Designing a nanobody against an Oscillospiraceae receiver domain protein

The target is a cyclic-phosphate processing Receiver domain-containing protein from Oscillospiraceae, possibly a single domain of it: MKLFLDDIRNEPSGYVLVRSFEDCIFELGTKDYDTVSLDYSLGERFTGLDVLKWMVRNNKFPKSLNIHSTHSYGRSEMAYYIHTHFPKGYLFTMGAAK

The starting binder is a nanobody of 120 residues: QVQLQESGGGLVQAGGSLRLSCAASGSGFSIVAMGWYRQAPGKQRELLASIDDEGHIIYADSVKDRFTISRDNAKNTVYLQINSLKPEDTAVYYCNSLALSSSNLARFYWGQGTQVTVSS

In silico complex, binder last:
């Protein structure tokens, strides 16, 4: 299954869409998602970075993770967070979700 | 591949300053950000600062008042000015780059590290 978190944009074909932090972590906590694509800005106090923190706290890492945000600060912050806190050698992409 | 060449480390008295430099070279990747980490003996490597391709900066809380990252795009080089040095700043300092392949795979590249030693 593929999960797409974006508060504004619609999902690519084959993705389940969630539009909030709460809905995203509910889906991640209750279903097996092999592919996850995250935006940074969600129009709320939580961001895509908070989803990454949830993944670390719950020891749940997708096989394929993408950051589709165009927010320069946010995508960089998320990338460095993955590098620092995710399992060593964890691979991810930054760009349009496929 | 991205190759990183660090310089500027050394021995300095407490209260002193150093300027670290890191020059990036290579092809086949698009550099998104560059940054500095440090690792003291027996400790984990920690992020100090990063600067992205639009000039957006992140600082660790522990150093934000004393360290300054900057970039010279003409030389494809980043700098870390480290001021008011304390003995606990003694560590190996690593330059790092975040880069994307043509397939948008994110990769982190590391320099060899430069020793900073702060004596009392």
């Amino acid at each position: 299954m593929k999960l797409f978190l974006d508060d504004i944009r619609n999902e690519p074909s084959g993705y389940v869409l969630v539009r909030s932090f709460e809905d995203c972590i509910f889906e991640l906590g209750t279903k097996d998602y092999d592919t996850v694509s995250l935006d940074y800005s969600l129009g709320e106090r939580f961001t895509g970075l908070d989803v990454l923190k949830w993944m670390v706290r719950n020891n749940k890492f997708p096989k394929s993770l993408n950051i589709h945000s165009t927010h320069s600060y946010g995508r960089s912050e998320m990338a460095y967070y993955i590098h620092t806190h995710f399992p060593k050698g964890y691979l991810f992409t930054m760009g349009a979700a496929k | 591949q991205v190759q990183l060449q660090e310089s500027g480390g050394g021995l300095v008295q407490a209260g002193g300053s150093l300027r670290l430099s890191c020059a990036a070279s290579g092809s086949g990747f698009s550099i998104v950000a560059m940054g500095w980490y440090r690792q003291a003996p027996g400790k984990q490597r920690e992020l100090l600062a990063s600067i992205d391709d639009e000039g957006h900066i992140i600082y660790a809380d522990s150093v934000k008042d004393r360290f300054t990252i900057s970039r010279d795009n003409a030389k494809n080089t980043v700098y870390l000015q480290i001021n008011s040095l304390k003995p606990e700043d003694t560590a190996v300092y690593y330059c790092n780059s975040l880069a994307l392949s043509s397939s948008n795979l994110a990769r982190f590249y590391w320099g060899q590290g430069t020793q900073v030693t702060v004596s009392s």

The site has two parts. On a helical stretch of the target, Ser72, Tyr73, Arg75 and Glu77 meet the binder's CDR2 loop, while Ala79, Tyr80 and His83 mainly meet CDR3 and the framework. On a target loop, Phe92 and Met94 form backbone hydrogen bonds with CDR3.

Every mutation is in the binder, numbered sequentially rather than by an antibody scheme. Each design is built from and compared with the working design, the best so far. All structures and binding outcomes here are computed estimates, and none has been measured.

1. How would you describe the combined impact of His56→Phe, Leu100→Tyr, Leu105→Gly and Phe108→Asp on binding? Prediction: strongly negative, most likely. These mutations, one in CDR2 and three in CDR3, leave no reliable pose to inspect. The original Phe108 rests against target Ala79, Tyr80, His83 and Phe92, a largely nonpolar patch where a carboxylate is plausibly costly, but no single mutation can be blamed.

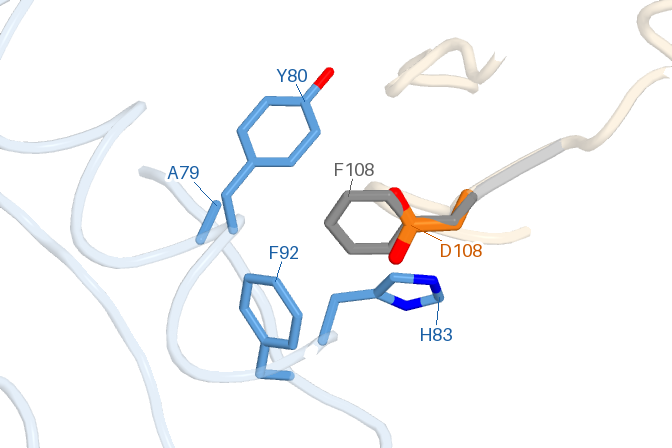
Phe108→Asp, laid onto the earlier pose beside target Ala79, Tyr80, His83 and Phe92, with the old side chain gray, the new one orange and target residues blue. These views use one predicted model apiece and draw its polar contacts as dashes; a bond that most other predictions lack is treated as absent in the text.

2. Does Asn104→Gly improve binding to the target? Prediction: no, it is roughly neutral. This CDR3 residue stops packing against target Met94, as does binder Leu98. Its backbone hydrogen bond to Met94 survives, which suggests that the side chain is dispensable. The working design keeps asparagine.

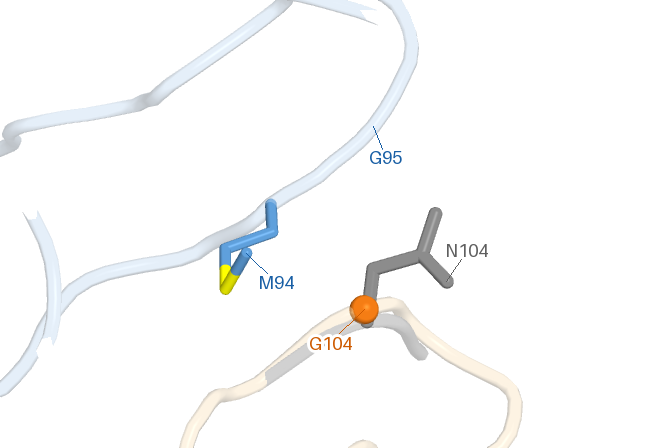
Asn104→Gly beside target Met94 and Gly95.

3. Is Leu98→Trp better, worse or the same for binding? Prediction: worse. In CDR3, tryptophan keeps leucine's contacts with target Ala79, Tyr80 and Met94, reaches Arg75 and hydrogen-bonds to Ser76. However, binder Ala33 and Ser50 lose target Tyr80, and binder Glu54 loses target Ser72. The large ring may gain its contacts at its neighbours' expense.

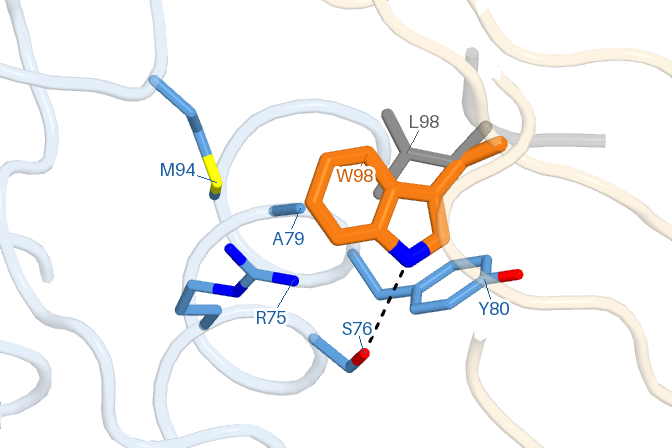
Leu98→Trp among target Arg75, Ser76, Ala79, Tyr80 and Met94.

4. Will the target be bound less tightly after Asn96→Tyr? Prediction: yes, less tightly. This CDR3 position trades a hydrogen bond to target Tyr80 for one to Ser76, and the pose shifts. Target Tyr80 now meets binder Arg45 and Trp110 and loses binder Ala33 and Ser50. Tyrosine is probably too bulky for the original arrangement.

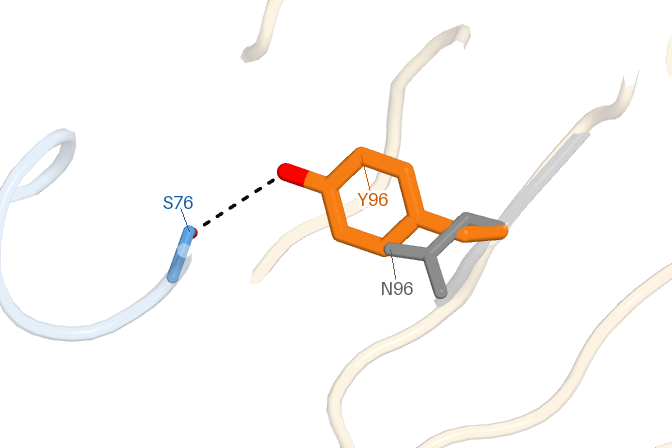
Asn96→Tyr near target Ser76, with the old binder laid onto the new pose.

5. Before Asp52→Glu goes on an order sheet, does it hurt binding? Prediction: no, it is essentially neutral. In CDR2, aspartate hydrogen-bonds to target Ser72. The longer glutamate leans on that serine and bonds instead to target Ser76 and the Tyr73 backbone. These contacts bring no clear gain, and aspartate stays.

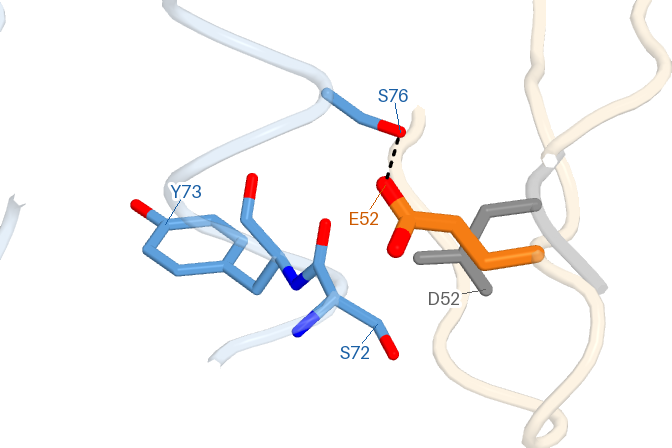
Asp52→Glu beside target Ser72, Tyr73 and Ser76.

6. Would you classify Leu100→Trp as affinity-enhancing, affinity-reducing or neutral? Prediction: sharply affinity-reducing. Either side chain at this CDR3 position touches target Met94, but with tryptophan, binder Asp53 loses its salt bridge to target Arg75 and binder Asn104 stops packing against Met94. The added bulk seems to disturb the surrounding interface.

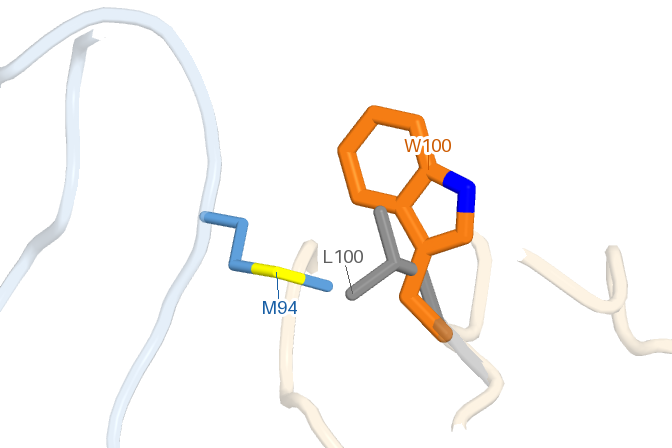
Leu100→Trp beside target Met94.

7. What impact would you expect Leu98→Val to have on binding? Prediction: negligible, most likely. The shorter side chain gives up target Ala79 and Met94 but still reaches Tyr80. Taken with the tryptophan result, this suggests that a modest hydrophobic residue is enough here. The starting sequence remains the working design.

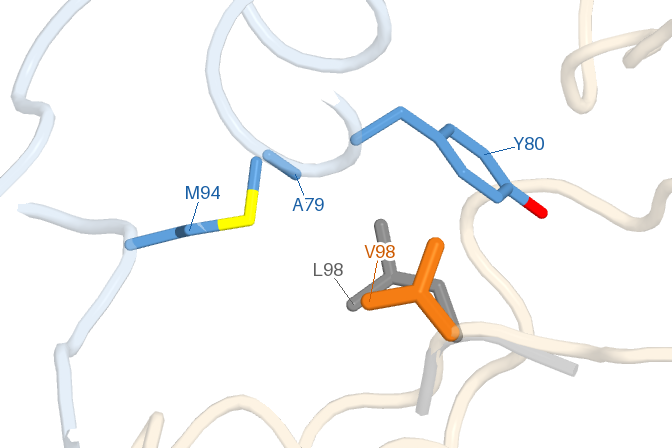
Leu98→Val with target Ala79, Tyr80 and Met94.

8. Does Ser50→Ile improve binding? Prediction: yes. Both residues touch target Tyr80 from CDR2, but isoleucine offers a larger nonpolar surface, which probably suits the aromatic ring. That tyrosine also gains packing from binder Asn96 and a hydrogen bond from the binder's Leu98 backbone, while losing binder Ala33. Ile50 joins the working design.

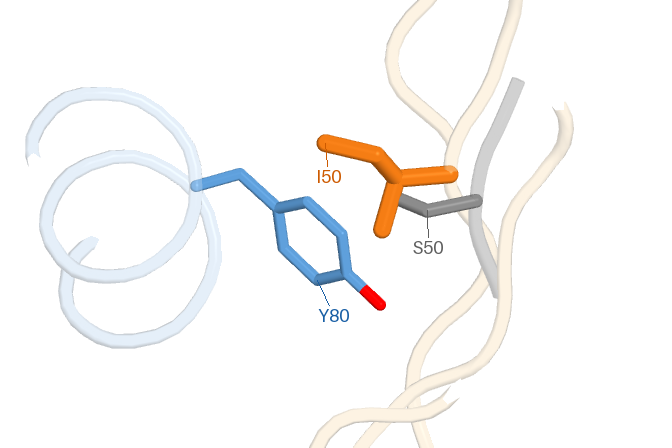
Ser50→Ile beside target Tyr80.

9. Is Phe108→Leu better, worse or the same as the working design? Prediction: worse. Leucine still meets target Ala79, Tyr80 and His83 but misses Phe92. Binder Leu98 also lets go of target Tyr80, and binder His56 of target Tyr73. The aromatic ring appears to span helix and loop in a way that leucine cannot.

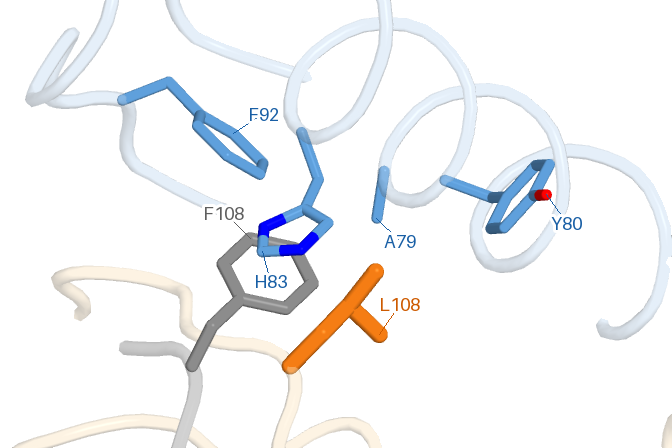
Phe108→Leu among target Ala79, Tyr80, His83 and Phe92.

10. Will the target be held less tightly after Asp52→Asn? Prediction: no, more tightly. In the working design, Asp52 only grazes the target. Asparagine hydrogen-bonds to target Ser72, Ser76 and the Ser72 backbone, while binder Glu54 and His56 gain bonds to Ser72. An amide can donate as well as accept hydrogen bonds, which may explain why it helps where glutamate does not. Asn52 is carried forward.

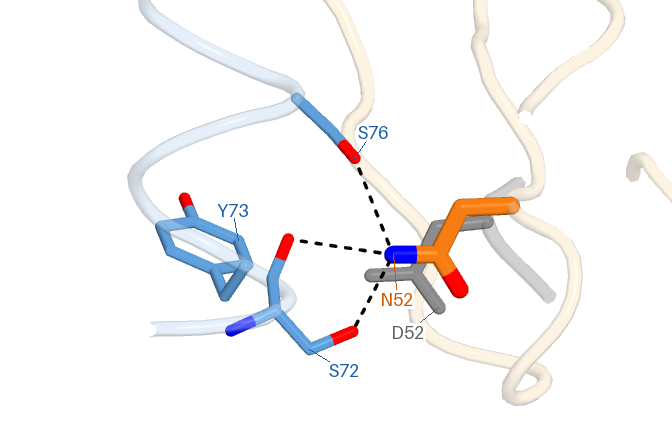
Asp52→Asn with target Ser72, Tyr73 and Ser76.

11. Suppose you are about to order Ser103→Asn: does it hurt binding? Prediction: no, it makes essentially no difference. Both polar side chains merely brush target Thr93, so this CDR3 position seems peripheral. Serine stays.

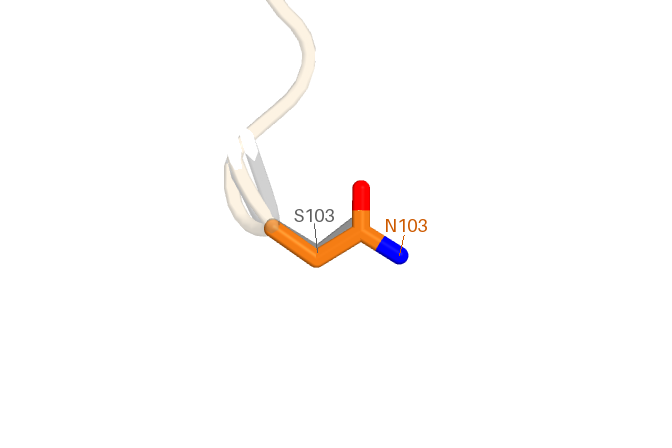
Ser103→Asn, with no target residue close enough to be drawn.

12. Is Ile50→Ser affinity-enhancing, affinity-reducing or neutral? Prediction: strongly affinity-reducing. Serine still touches target Tyr80, and binder Ala33 regains it. But hydrogen bonds disappear from binder Tyr37, Asn96 and the Leu98 backbone to target Thr84, His83 and Tyr80, respectively. The reversal suggests that Ile50 helps seat this whole stretch of helix.

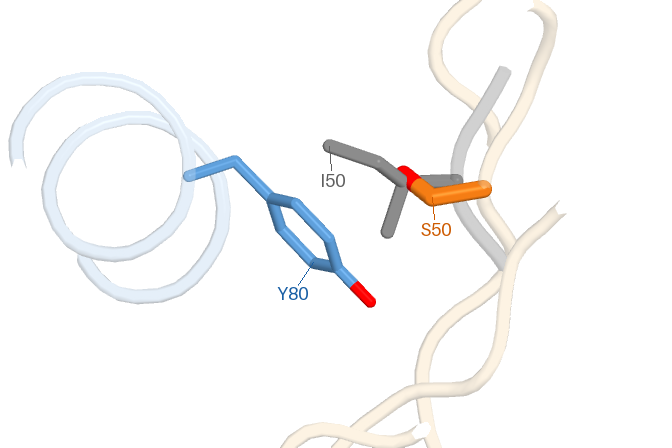
Ile50→Ser beside target Tyr80.

13. How would you describe the effect of Gly35→Glu on binding? Prediction: very negative, most likely. This CDR1 glycine lies just within reach of target Tyr80. Glutamate hydrogen-bonds to target Ser76 in a shifted pose, where binder Tyr37 loses target His83 and Thr84, and binder Leu47 loses Tyr80. The original pose probably has no room for a long, charged side chain here.

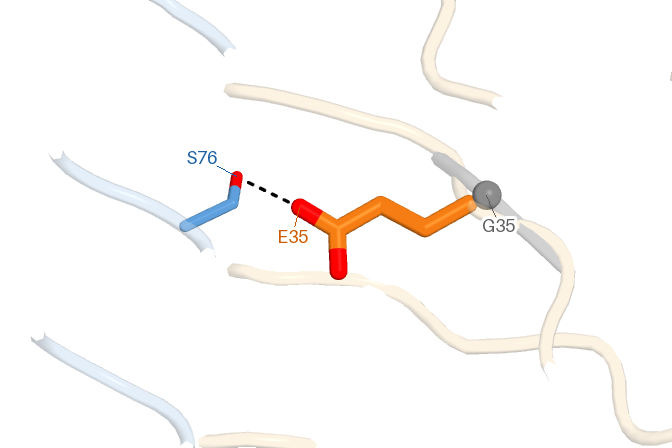
Gly35→Glu near target Ser76, with the old binder laid onto the new pose.

14. Does Asn104→Asp strengthen binding? Prediction: no, it is about neutral. Aspartate keeps both the backbone hydrogen bond and the packing with target Met94, and adds contact with Gly95. As with glycine, the side chain seems to matter little, and the working design is unchanged.

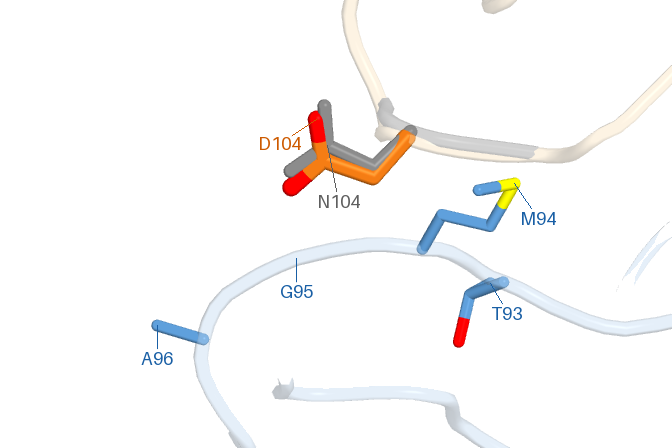
Asn104→Asp alongside target Thr93, Met94, Gly95 and Ala96.

15. Is a design with Ile50→Ser, His56→Ile, Ile58→Lys and Asn104→Gly better, worse or the same? Prediction: far worse. In CDR2, Ser50 has no stable target contact, Ile56 keeps target Tyr73 but lacks histidine's bond to Ser72, and Lys58 leaves Tyr73 while forming a salt bridge with target Glu77. Gly104 retains its backbone bond. Binder Tyr37 and Leu47 lose contacts along the helix. Given design 12, losing Ile50 is a likely contributor, though the others may share the cost.

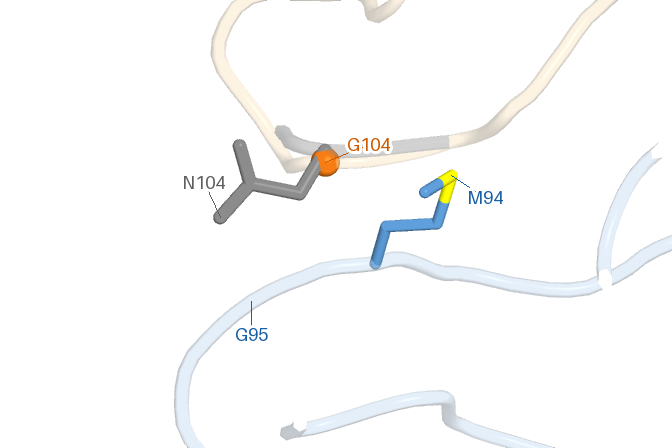
Asn104→Gly, one of this design's mutations, beside target Met94 and Gly95.

16. Will the target be bound less tightly after Ala106→Ser? Prediction: yes, much less tightly. This CDR3 residue keeps its backbone hydrogen bond and packing with target Phe92, but both it and binder Leu98 lose target Met94. A hydroxyl is probably a poor match for the two nonpolar side chains that alanine touches.

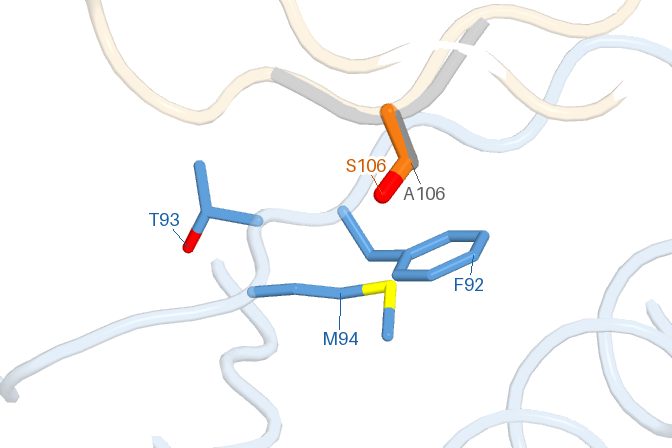
Ala106→Ser with target Phe92, Thr93 and Met94.

17. Before you order Glu54→Ser, can you say whether it hurts binding? Prediction: yes, binding suffers. Glutamate hydrogen-bonds to target Ser72 from CDR2, whereas serine scarcely reaches it. Binder Asn52 also loses its bond to target Ser76, and binder Ile58 loses target Tyr73. A carboxylate here may help steady the loop against the helix.

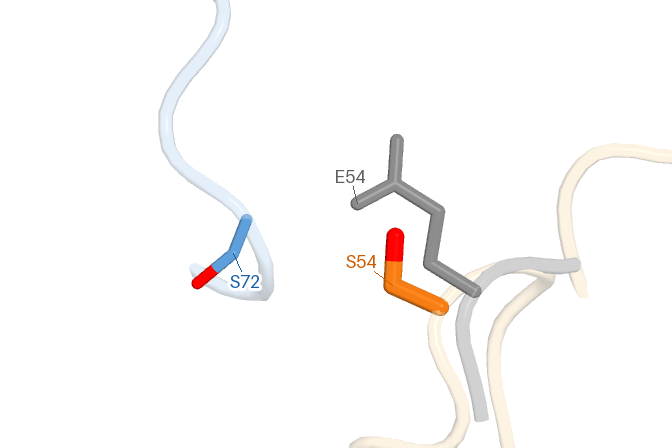
Glu54→Ser near target Ser72.

18. Taken together, are Glu54→Asp, His56→Ile, Ala99→Val and Asn104→Gly affinity-enhancing, affinity-reducing or neutral? Prediction: affinity-enhancing. Asp54 keeps the hydrogen bond to target Ser72 and also packs against it, while Ile56 gives up its Ser72 bond and stays on target Tyr73. In CDR3, position 99 has no lasting target contact before or after, and Gly104 keeps the backbone bond to target Met94. Binder Ala33 regains target Tyr80, but binder Leu98 loses its bond to Tyr80 and its contact with Met94. These mixed changes do not clearly explain the gain, and no single mutation earns the credit. All four are kept.

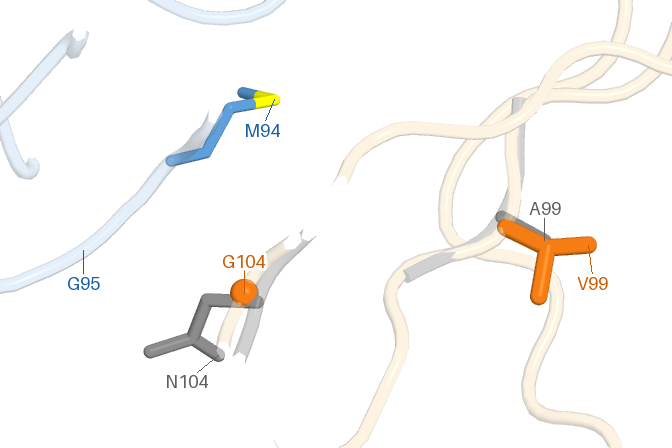
Asn104→Gly and Ala99→Val, with target Met94 and Gly95.

Design 18 is the best overall. It carries Ser50→Ile, Asp52→Asn, Glu54→Asp, His56→Ile, Ala99→Val and Asn104→Gly, has a confidently modelled interface, and is predicted to bind far better than the start.

Its sequence is: QVQLQESGGGLVQAGGSLRLSCAASGSGFSIVAMGWYRQAPGKQRELLAIINDDGIIIYADSVKDRFTISRDNAKNTVYLQINSLKPEDTAVYYCNSLVLSSSGLARFYWGQGTQVTVSS

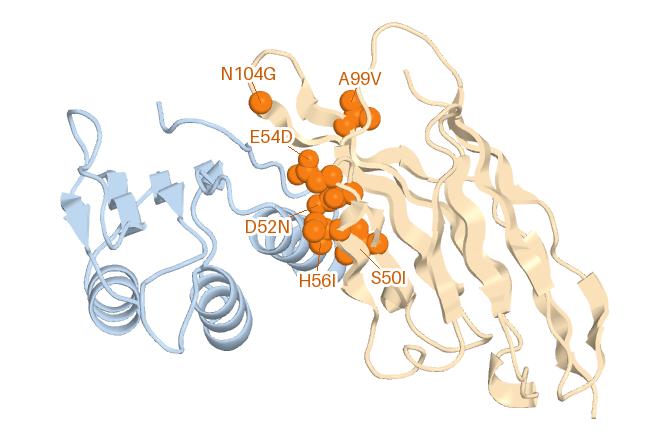
The whole final complex, with the target pale blue, the binder pale orange and side chains that differ from the start as orange spheres.

So what does this target want from a binder? The predictions favor a snug, mostly nonpolar cradle for target Tyr80, built from binder Ala33, Tyr37, Leu47, Ile50, Leu98 and Phe108. The clearest preferences are for hydrophobic isoleucine at binder position 50 and aromatic phenylalanine at 108, while 98 accepts leucine or valine. Binder Asn96 adds hydrogen bonds to target Tyr80 and His83.

Near target Ser72 and Ser76, they favor hydrogen-bonding partners: an amide at binder position 52 and a carboxylate at 54. Beside these, binder Ile56 and Ile58 cover target Tyr73, though neither position is tested alone. The target loop at Phe92 and Met94 is held through the binder's backbone at 104, which tolerates several residues, and at 106, where alanine is much preferred to serine.

The predictions argue against large rings at binder positions 96, 98 and 100, glutamate at 35, and serine at 50, 54 or 106. They also favor judging the whole interface, since a new hydrogen bond or salt bridge can accompany weaker predicted binding when the packing around target Tyr80 is disturbed.